Designing a nanobody against a response regulator receiver protein

Target, a response regulator receiver protein from Sediminispirochaeta: MLKVFFVDDDTSILNSFRRLLQYYRKQFDFSFFNNGNDAVASDIVPDVLITDAMMPGLSGMDLISLLKERIPGLITIILSGEVGASFPDELGIDYFLEKPCDVEDIIDILEKYEA

Starting nanobody: QVQLQESGGGLVQAGGSLRLSCAASERTISNYSMGWFRQGPGKEREFAAAIRAIKDSTYYADSVKGRFTISRDNDKNTVYLQMNSLKPDDTAVYYCAAVKSVSVSSLYSPESYAYWGQGTQVTVSS

The two are predicted to dock like this:
């Protein structure tokens, strides 16, 4: 079962995704964090990181950099509210989605990586 | 870095067909959304067709719906544009493009695409 981190400092967004993703908890193991430091400190080793791009403290790009050092095979997905957002190729971001996004788009990505 | 190379352009009479190919190299495109854009004489580059990275969902400009078909062959790392019932107004340089975004809104906008081919000329005569 894929272990998926979902990180966003906006609590209303986290709660919305927690409700929407509940139907997929038998398929994927979701952990929700409202900041990057708690995600880094977790004992869980994720297969997939879904993170907001802009967060106070540890940004989504910083979080990706830190976790990829520890987990080289980590699949990374950025959620961005900024129109036309782009990110450096060297960061190795696998996917990005503009907010608001459909839960089905997230699930379709995750299903590509199910063994 | 994805490198894209279009082929299959040429001169064709109205009502005819052409198949464009876009071969990718350096990196597999299986997790990229792919688009075809075209630029006619004196016009801005405009969206023609796209195929998403996930589920290969396809999208078309109204001007080409029912006549053009985009498809993907991940084994050959190649995207195709089958163009049928061609009209003089289809005359343009056709560009292939790639982006990692899976958002539908990103597919229509040239600004969203990170990698571009050099283009292939399609000329449709009366």
């Amino acid at each position: 079962m894929l272990k998926v981190f979902f990180v966003d400092d906006d609590t209303s967004i986290l709660n919305s995704f927690r409700r929407l993703l509940q139907y997929y908890r038998k398929q994927f193991d979701f952990s929700f964090f409202n900041n990057g430091n708690d995600a880094v400190a977790s004992d869980i080793v994720p297969d997939v990181l879904i993170t907001d791009a802009m967060m106070p403290g540890l940004s989504g790009m910083d979080l990706i950099s830190l976790l990829k050092e520890r987990i080289p095979g980590l699949i990374t997905i950025i959620l961005s509210g900024e129109v036309g957002a782009s990110f450096p190729d060297e960061l190795g971001i696998d996917y990005f989605l503009e907010k608001p996004c459909d839960v089905e788009d997230i699930i379709d990505i995750l299903e590509k990586y199910e063994a | 870095q994805v490198q894209l190379q279009e082929s299959g352009g040429g001169l064709v009479q109205a009502g005819g067909s052409l198949r464009l190919s876009c071969a990718a190299s350096e990196r597999t495109i299986s997790n990229y959304s792919m688009g075809w854009f075209r630029q006619g004489p004196g016009k801005e580059r405009e969206f023609a067709a796209a195929i998403r990275a996930i589920k290969d969902s396809t999208y078309y400009a109204d001007s080409v719906k029912g006549r053009f078909t985009i498809s993907r062959d991940n084994d050959k790392n190649t995207v195709y544009l089958q163009m049928n019932s061609l009209k003089p107004d289809d005359t343009a340089v056709y560009y292939c493009a790639a982006v990692k975004s899976v958002s539908v809104s990103s597919l229509y906008s040239p600004e969203s695409y990170a990698y571009w081919g050099q283009g292939t000329q399609v000329t449709v005569s009366s």

The site spans a target loop around D89, a strand from Y95 to E98, and a helix where acidic D105 and D108 lie beside nonpolar I109. The nanobody's CDR2 meets the helix, CDR3 follows the strand and reaches the loop, and CDR1 touches target Y95 and K112. Numbering is sequential along each chain, not by an antibody scheme.

All structures and binding effects here are computed, not measured. Each variant makes a swap in the parent, the best design so far.

1. In CDR2, I54 rests against target D105, D108 and I109. Is the I54K variant worth pursuing for binding? Prediction: No, it binds worse. The variant cannot be placed reliably on the target. Despite the acids nearby, this spot may need a nonpolar side chain against target I109.

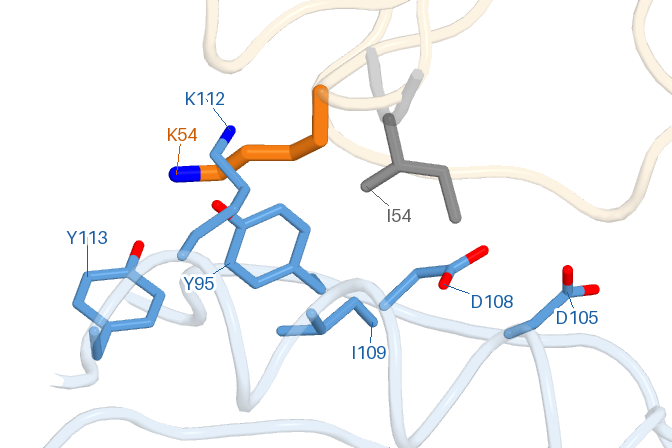
I54K laid onto the parent's pose, with the old side chain gray, the new one orange, and target Y95, D105, D108, I109, K112 and Y113 blue. Dashes in these pictures mark polar contacts in a single prediction; the text counts only contacts that most of the models share.

2. In CDR3, S103 hydrogen-bonds to the backbone of target E98. Where does S103L stand relative to the parent in binding? Prediction: Behind it. No dependable binding arrangement emerges. Leucine's side chain cannot form a hydrogen bond, which may be the cost.

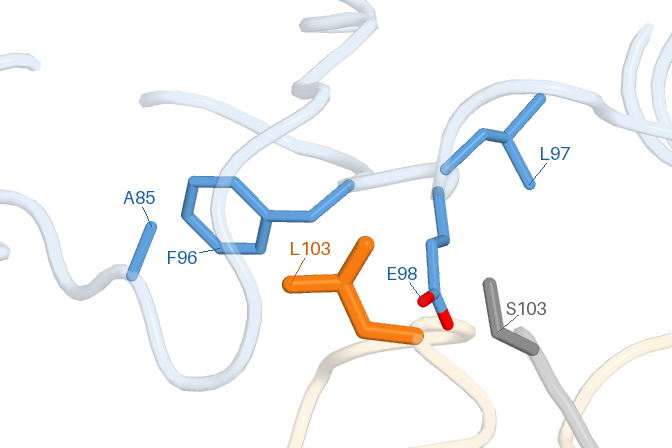
S103L with target A85, F96, L97 and E98.

3. In CDR2, R52 forms a salt bridge with target D105. Is binding gained or reduced with R52I? Prediction: Reduced. The new contacts are uncertain, but isoleucine probably lacks the charge and reach that suit this acidic helix.

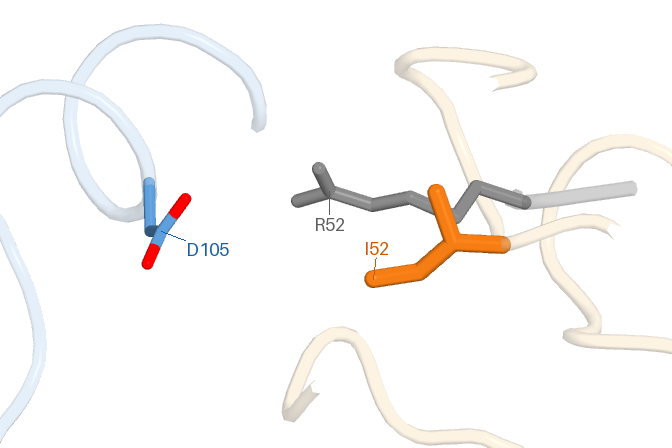
R52I with target D105.

4. S109, in CDR3, makes no lasting contact with the target. Is S109T worth pursuing? Prediction: Not for binding, which is about the same. Threonine finds no steady partner either, perhaps because it is just as short. The starting design remains the parent.

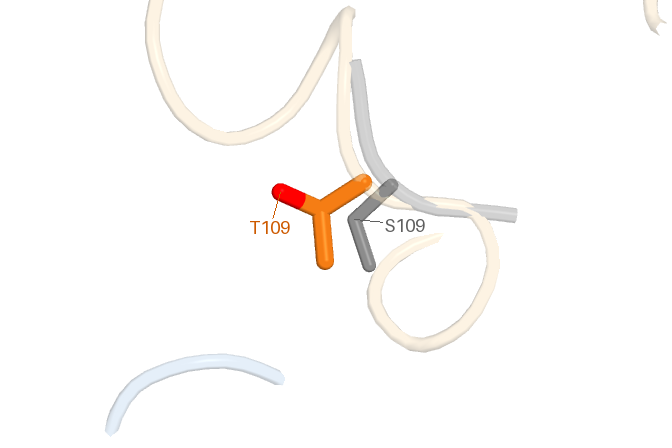
S109T, with no target residue close enough to draw.

5. The binder's S105, in CDR3, hydrogen-bonds to target E98. Where does S105K stand against the parent? Prediction: About level, so serine stays. Lysine only grazes target E98, K99 and P100. Placing a positive charge near an acid does not guarantee a salt bridge.

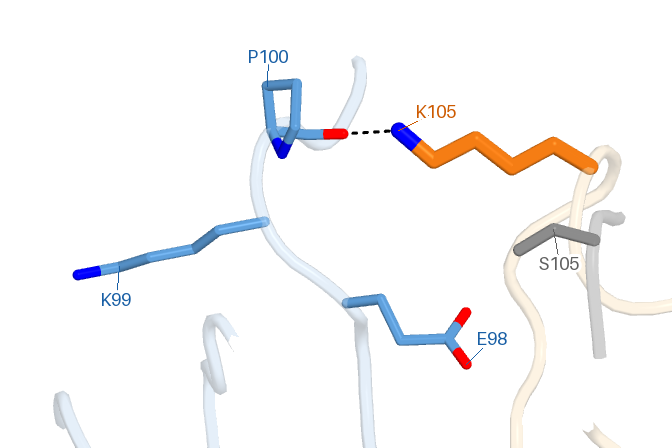
S105K with target E98, K99 and P100.

6. Y115, in CDR3, hydrogen-bonds to target D89. Is binding gained or reduced with Y115S? Prediction: Gained, and this variant becomes the parent. Serine has no steady target contact, while binder K100 now leans on target F96. Removing the ring may let CDR3 settle differently, though the local contacts do not explain the gain.

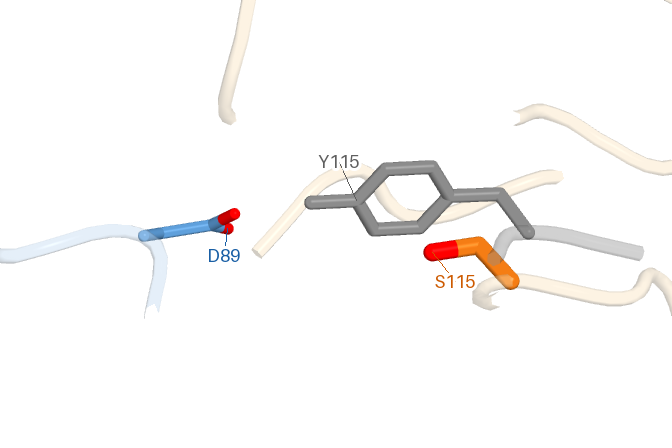
Y115S with target D89.

7. In this parent, S101 of CDR3 only brushes target F96. Does S101Y merit pursuing? Prediction: Not for binding, which is essentially unchanged, so the swap is dropped. Tyrosine hydrogen-bonds to the backbone of target E82 and G84 and lies against F96, L97 and E98. The cost of accommodating the ring may offset those contacts.

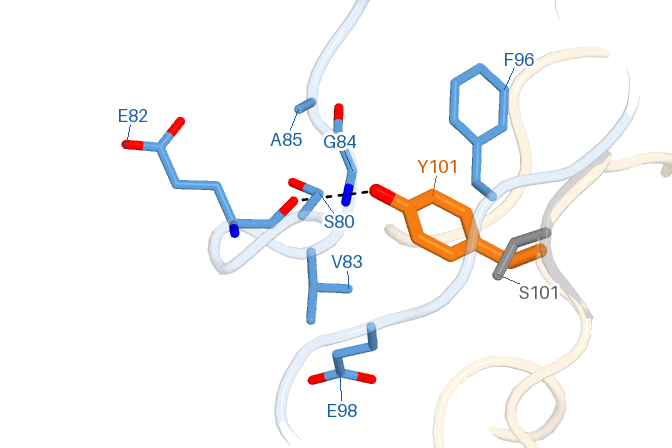
S101Y with target S80, E82, V83, G84, A85, F96 and E98.

8. Take the same S101, with its light touch on target F96. Where does S101A stand relative to the parent? Prediction: Roughly level, and serine is retained. Alanine keeps that touch, while binder S103 loses its hydrogen bond and packing with target E98. Position 101 seems tolerant of both small and large side chains.

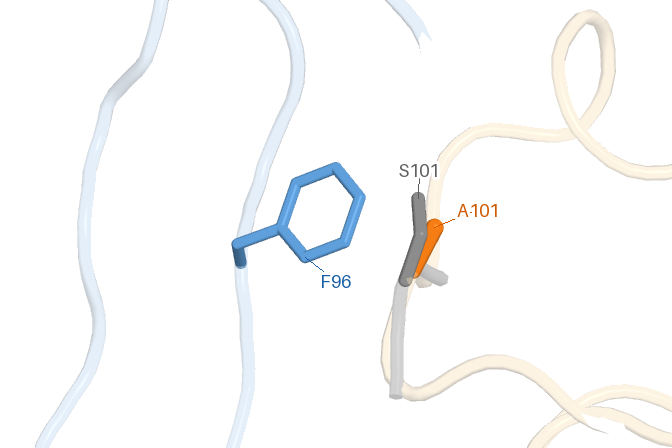
S101A with target F96.

9. Back in CDR2, I54 now sits against target D108 and I109. Is binding gained or reduced with I54V? Prediction: Gained by a wide margin, making this the new parent. Valine keeps both contacts, and binder R52 adds a salt bridge to target D108. Meanwhile, target E98 loses packing from binder S103 and a hydrogen bond from binder S105. The smaller nonpolar side chain may let CDR2 fit the helix more closely.

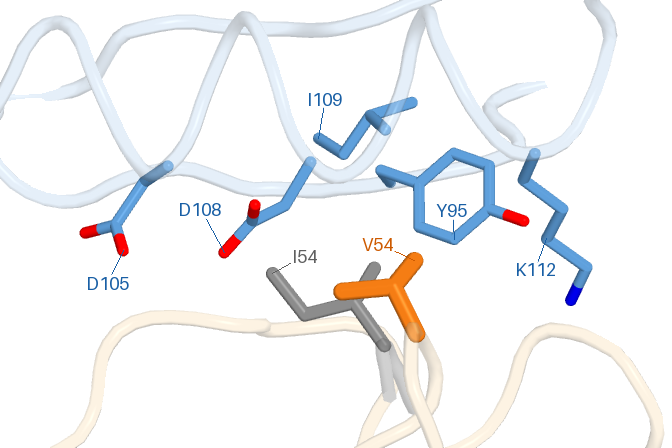
I54V with target Y95, D105, D108, I109 and K112.

10. That V54 nestles against target D108 and I109. Is V54N worth pursuing for binding? Prediction: No, it binds far worse. Its placement on the target is uncertain. Asparagine is near valine in size but polar, so together with lysine it suggests that this position needs nonpolar character.

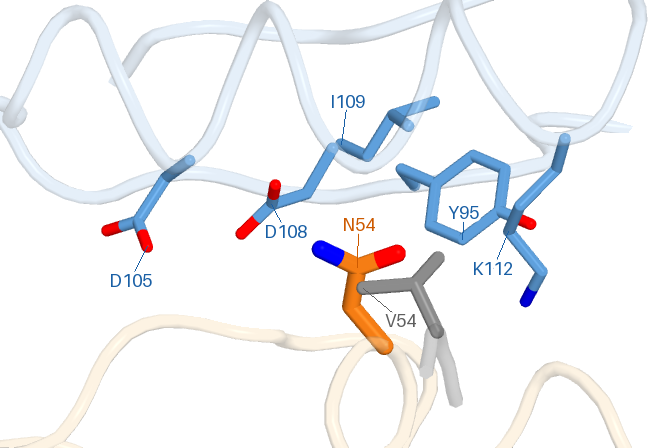
V54N with target Y95, D105, D108, I109 and K112.

11. S103 of CDR3 still hydrogen-bonds to the backbone of target E98. How does S103K compare with the parent? Prediction: About level, so it is not kept. Lysine bonds to the backbone of target P100 instead. Binder R52 and V54 gain packing against target D108 and K112 respectively, while binder K100 loses its salt bridge to target D89. Unlike leucine, lysine preserves a backbone hydrogen bond, which may be why it is tolerated.

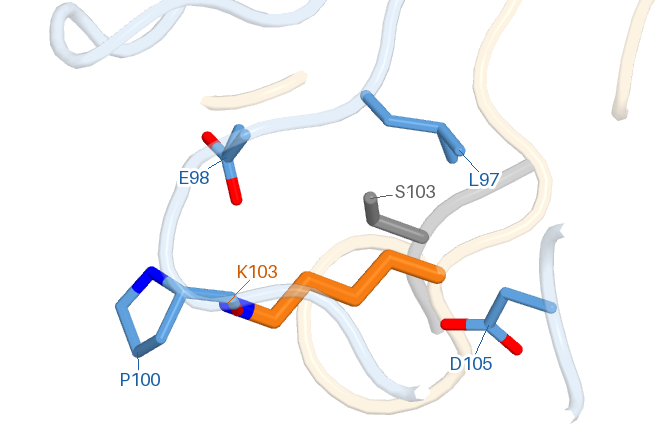
S103K with target L97, E98, P100 and D105.

12. R52 of CDR2 now forms salt bridges with target D105 and D108. Is binding gained or reduced with R52Y? Prediction: Greatly reduced. Tyrosine offers only a hydrogen bond to target D105. Salt bridges also vanish between binder K55 and target E111, and between binder K100 and target D89. As with isoleucine, losing the positive charge is the likely cause.

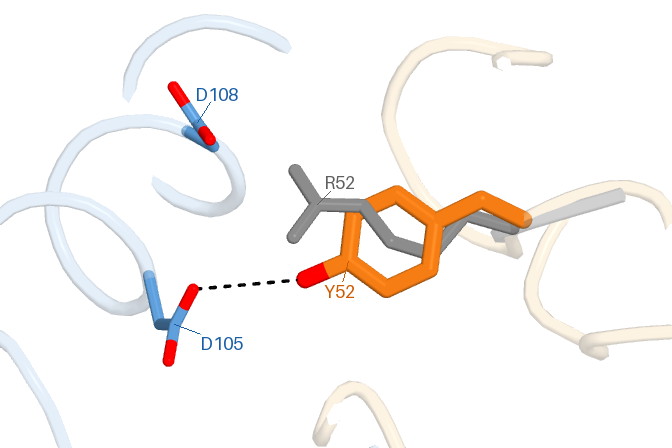
R52Y with target D105 and D108.

13. S109 of CDR3 remains without a steady target partner. Is S109R worth pursuing for binding? Prediction: Yes, it binds better and becomes the parent. Arginine forms a salt bridge with target E98, apparently supplying the length and charge that serine and threonine lack.

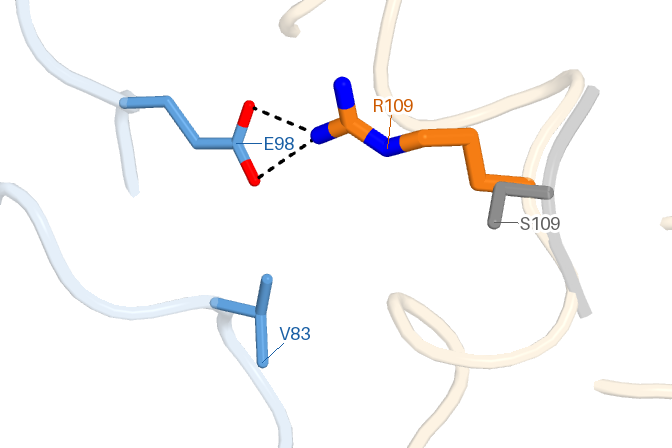
S109R with target V83 and E98.

14. In CDR2, the backbone of A53 hydrogen-bonds to target K112. Where does A53Y stand relative to the parent? Prediction: Far behind it. Tyrosine presses on target Y95, but the bond to K112 is gone. In CDR1, S30 loses target K112, and N31 loses target D94 and Y95. The ring probably crowds CDR1 away, outweighing a new salt bridge from binder K55 to target D108 and packing of binder E111 against target V83.

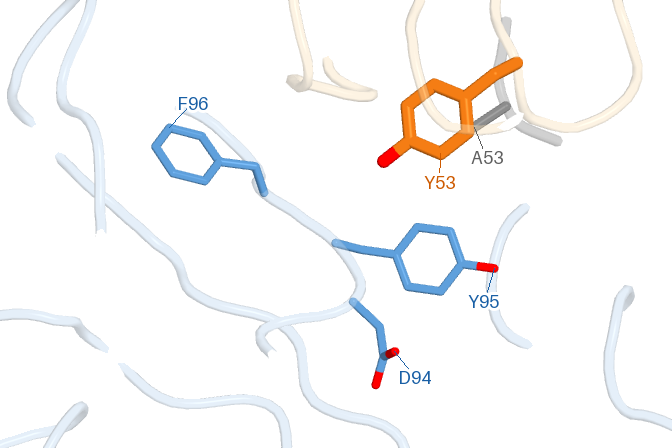
A53Y with target D94, Y95 and F96.

15. The binder's E111, in CDR3, skims target V83 and A85. Is binding gained or reduced with E111S? Prediction: Gained, and the swap is kept. Serine lightly touches target G84 and S86, and binder A53 now meets target Y95. Removing a negative charge near an acidic target may help, though these contacts leave the cause open.

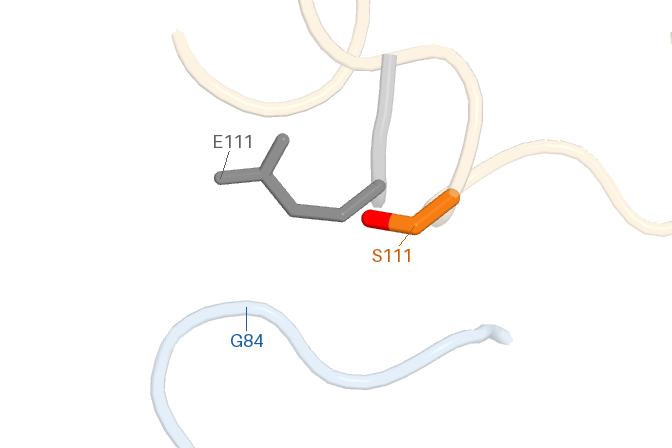
E111S with target G84.

The best design carries I54V+S109R+E111S+Y115S. It has a confidently modelled interface and is predicted to bind far better than the start.

Final sequence: QVQLQESGGGLVQAGGSLRLSCAASERTISNYSMGWFRQGPGKEREFAAAIRAVKDSTYYADSVKGRFTISRDNDKNTVYLQMNSLKPDDTAVYYCAAVKSVSVSSLYRPSSYASWGQGTQVTVSS

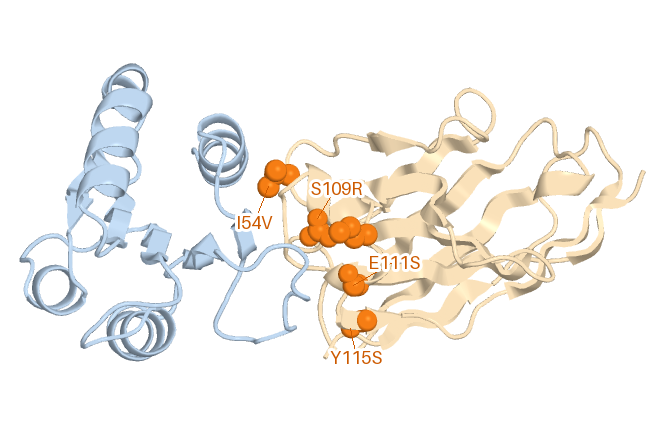
The final complex, with the target pale blue, the binder pale orange, and side chains that differ from the start as orange spheres.

So what does this target want from a binder? At the helix, the predictions favor positive charge beside compact nonpolar residues. Binder R52 pairs with target D105 and D108, binder K55 pairs with target E111, and binder V54 covers target I109. A small A53 appears to leave CDR1 room to reach target Y95 and K112.

Along the strand, binder K100 and V102 pair their backbones with that of target F96. Target E98 takes hydrogen bonds from binder S103, S105 and S106, and the predictions favor adding a long, positive side chain at binder position 109. In the loop, target D89 is held by binder R27, Y32 and K100, while small serines are favored at binder positions 111 and 115.

The predictions argue against an uncharged residue at binder position 52, a bulky ring at 53, a polar or charged residue at 54, and leucine at 103. Extra contacts alone, as at position 101, need not improve predicted binding.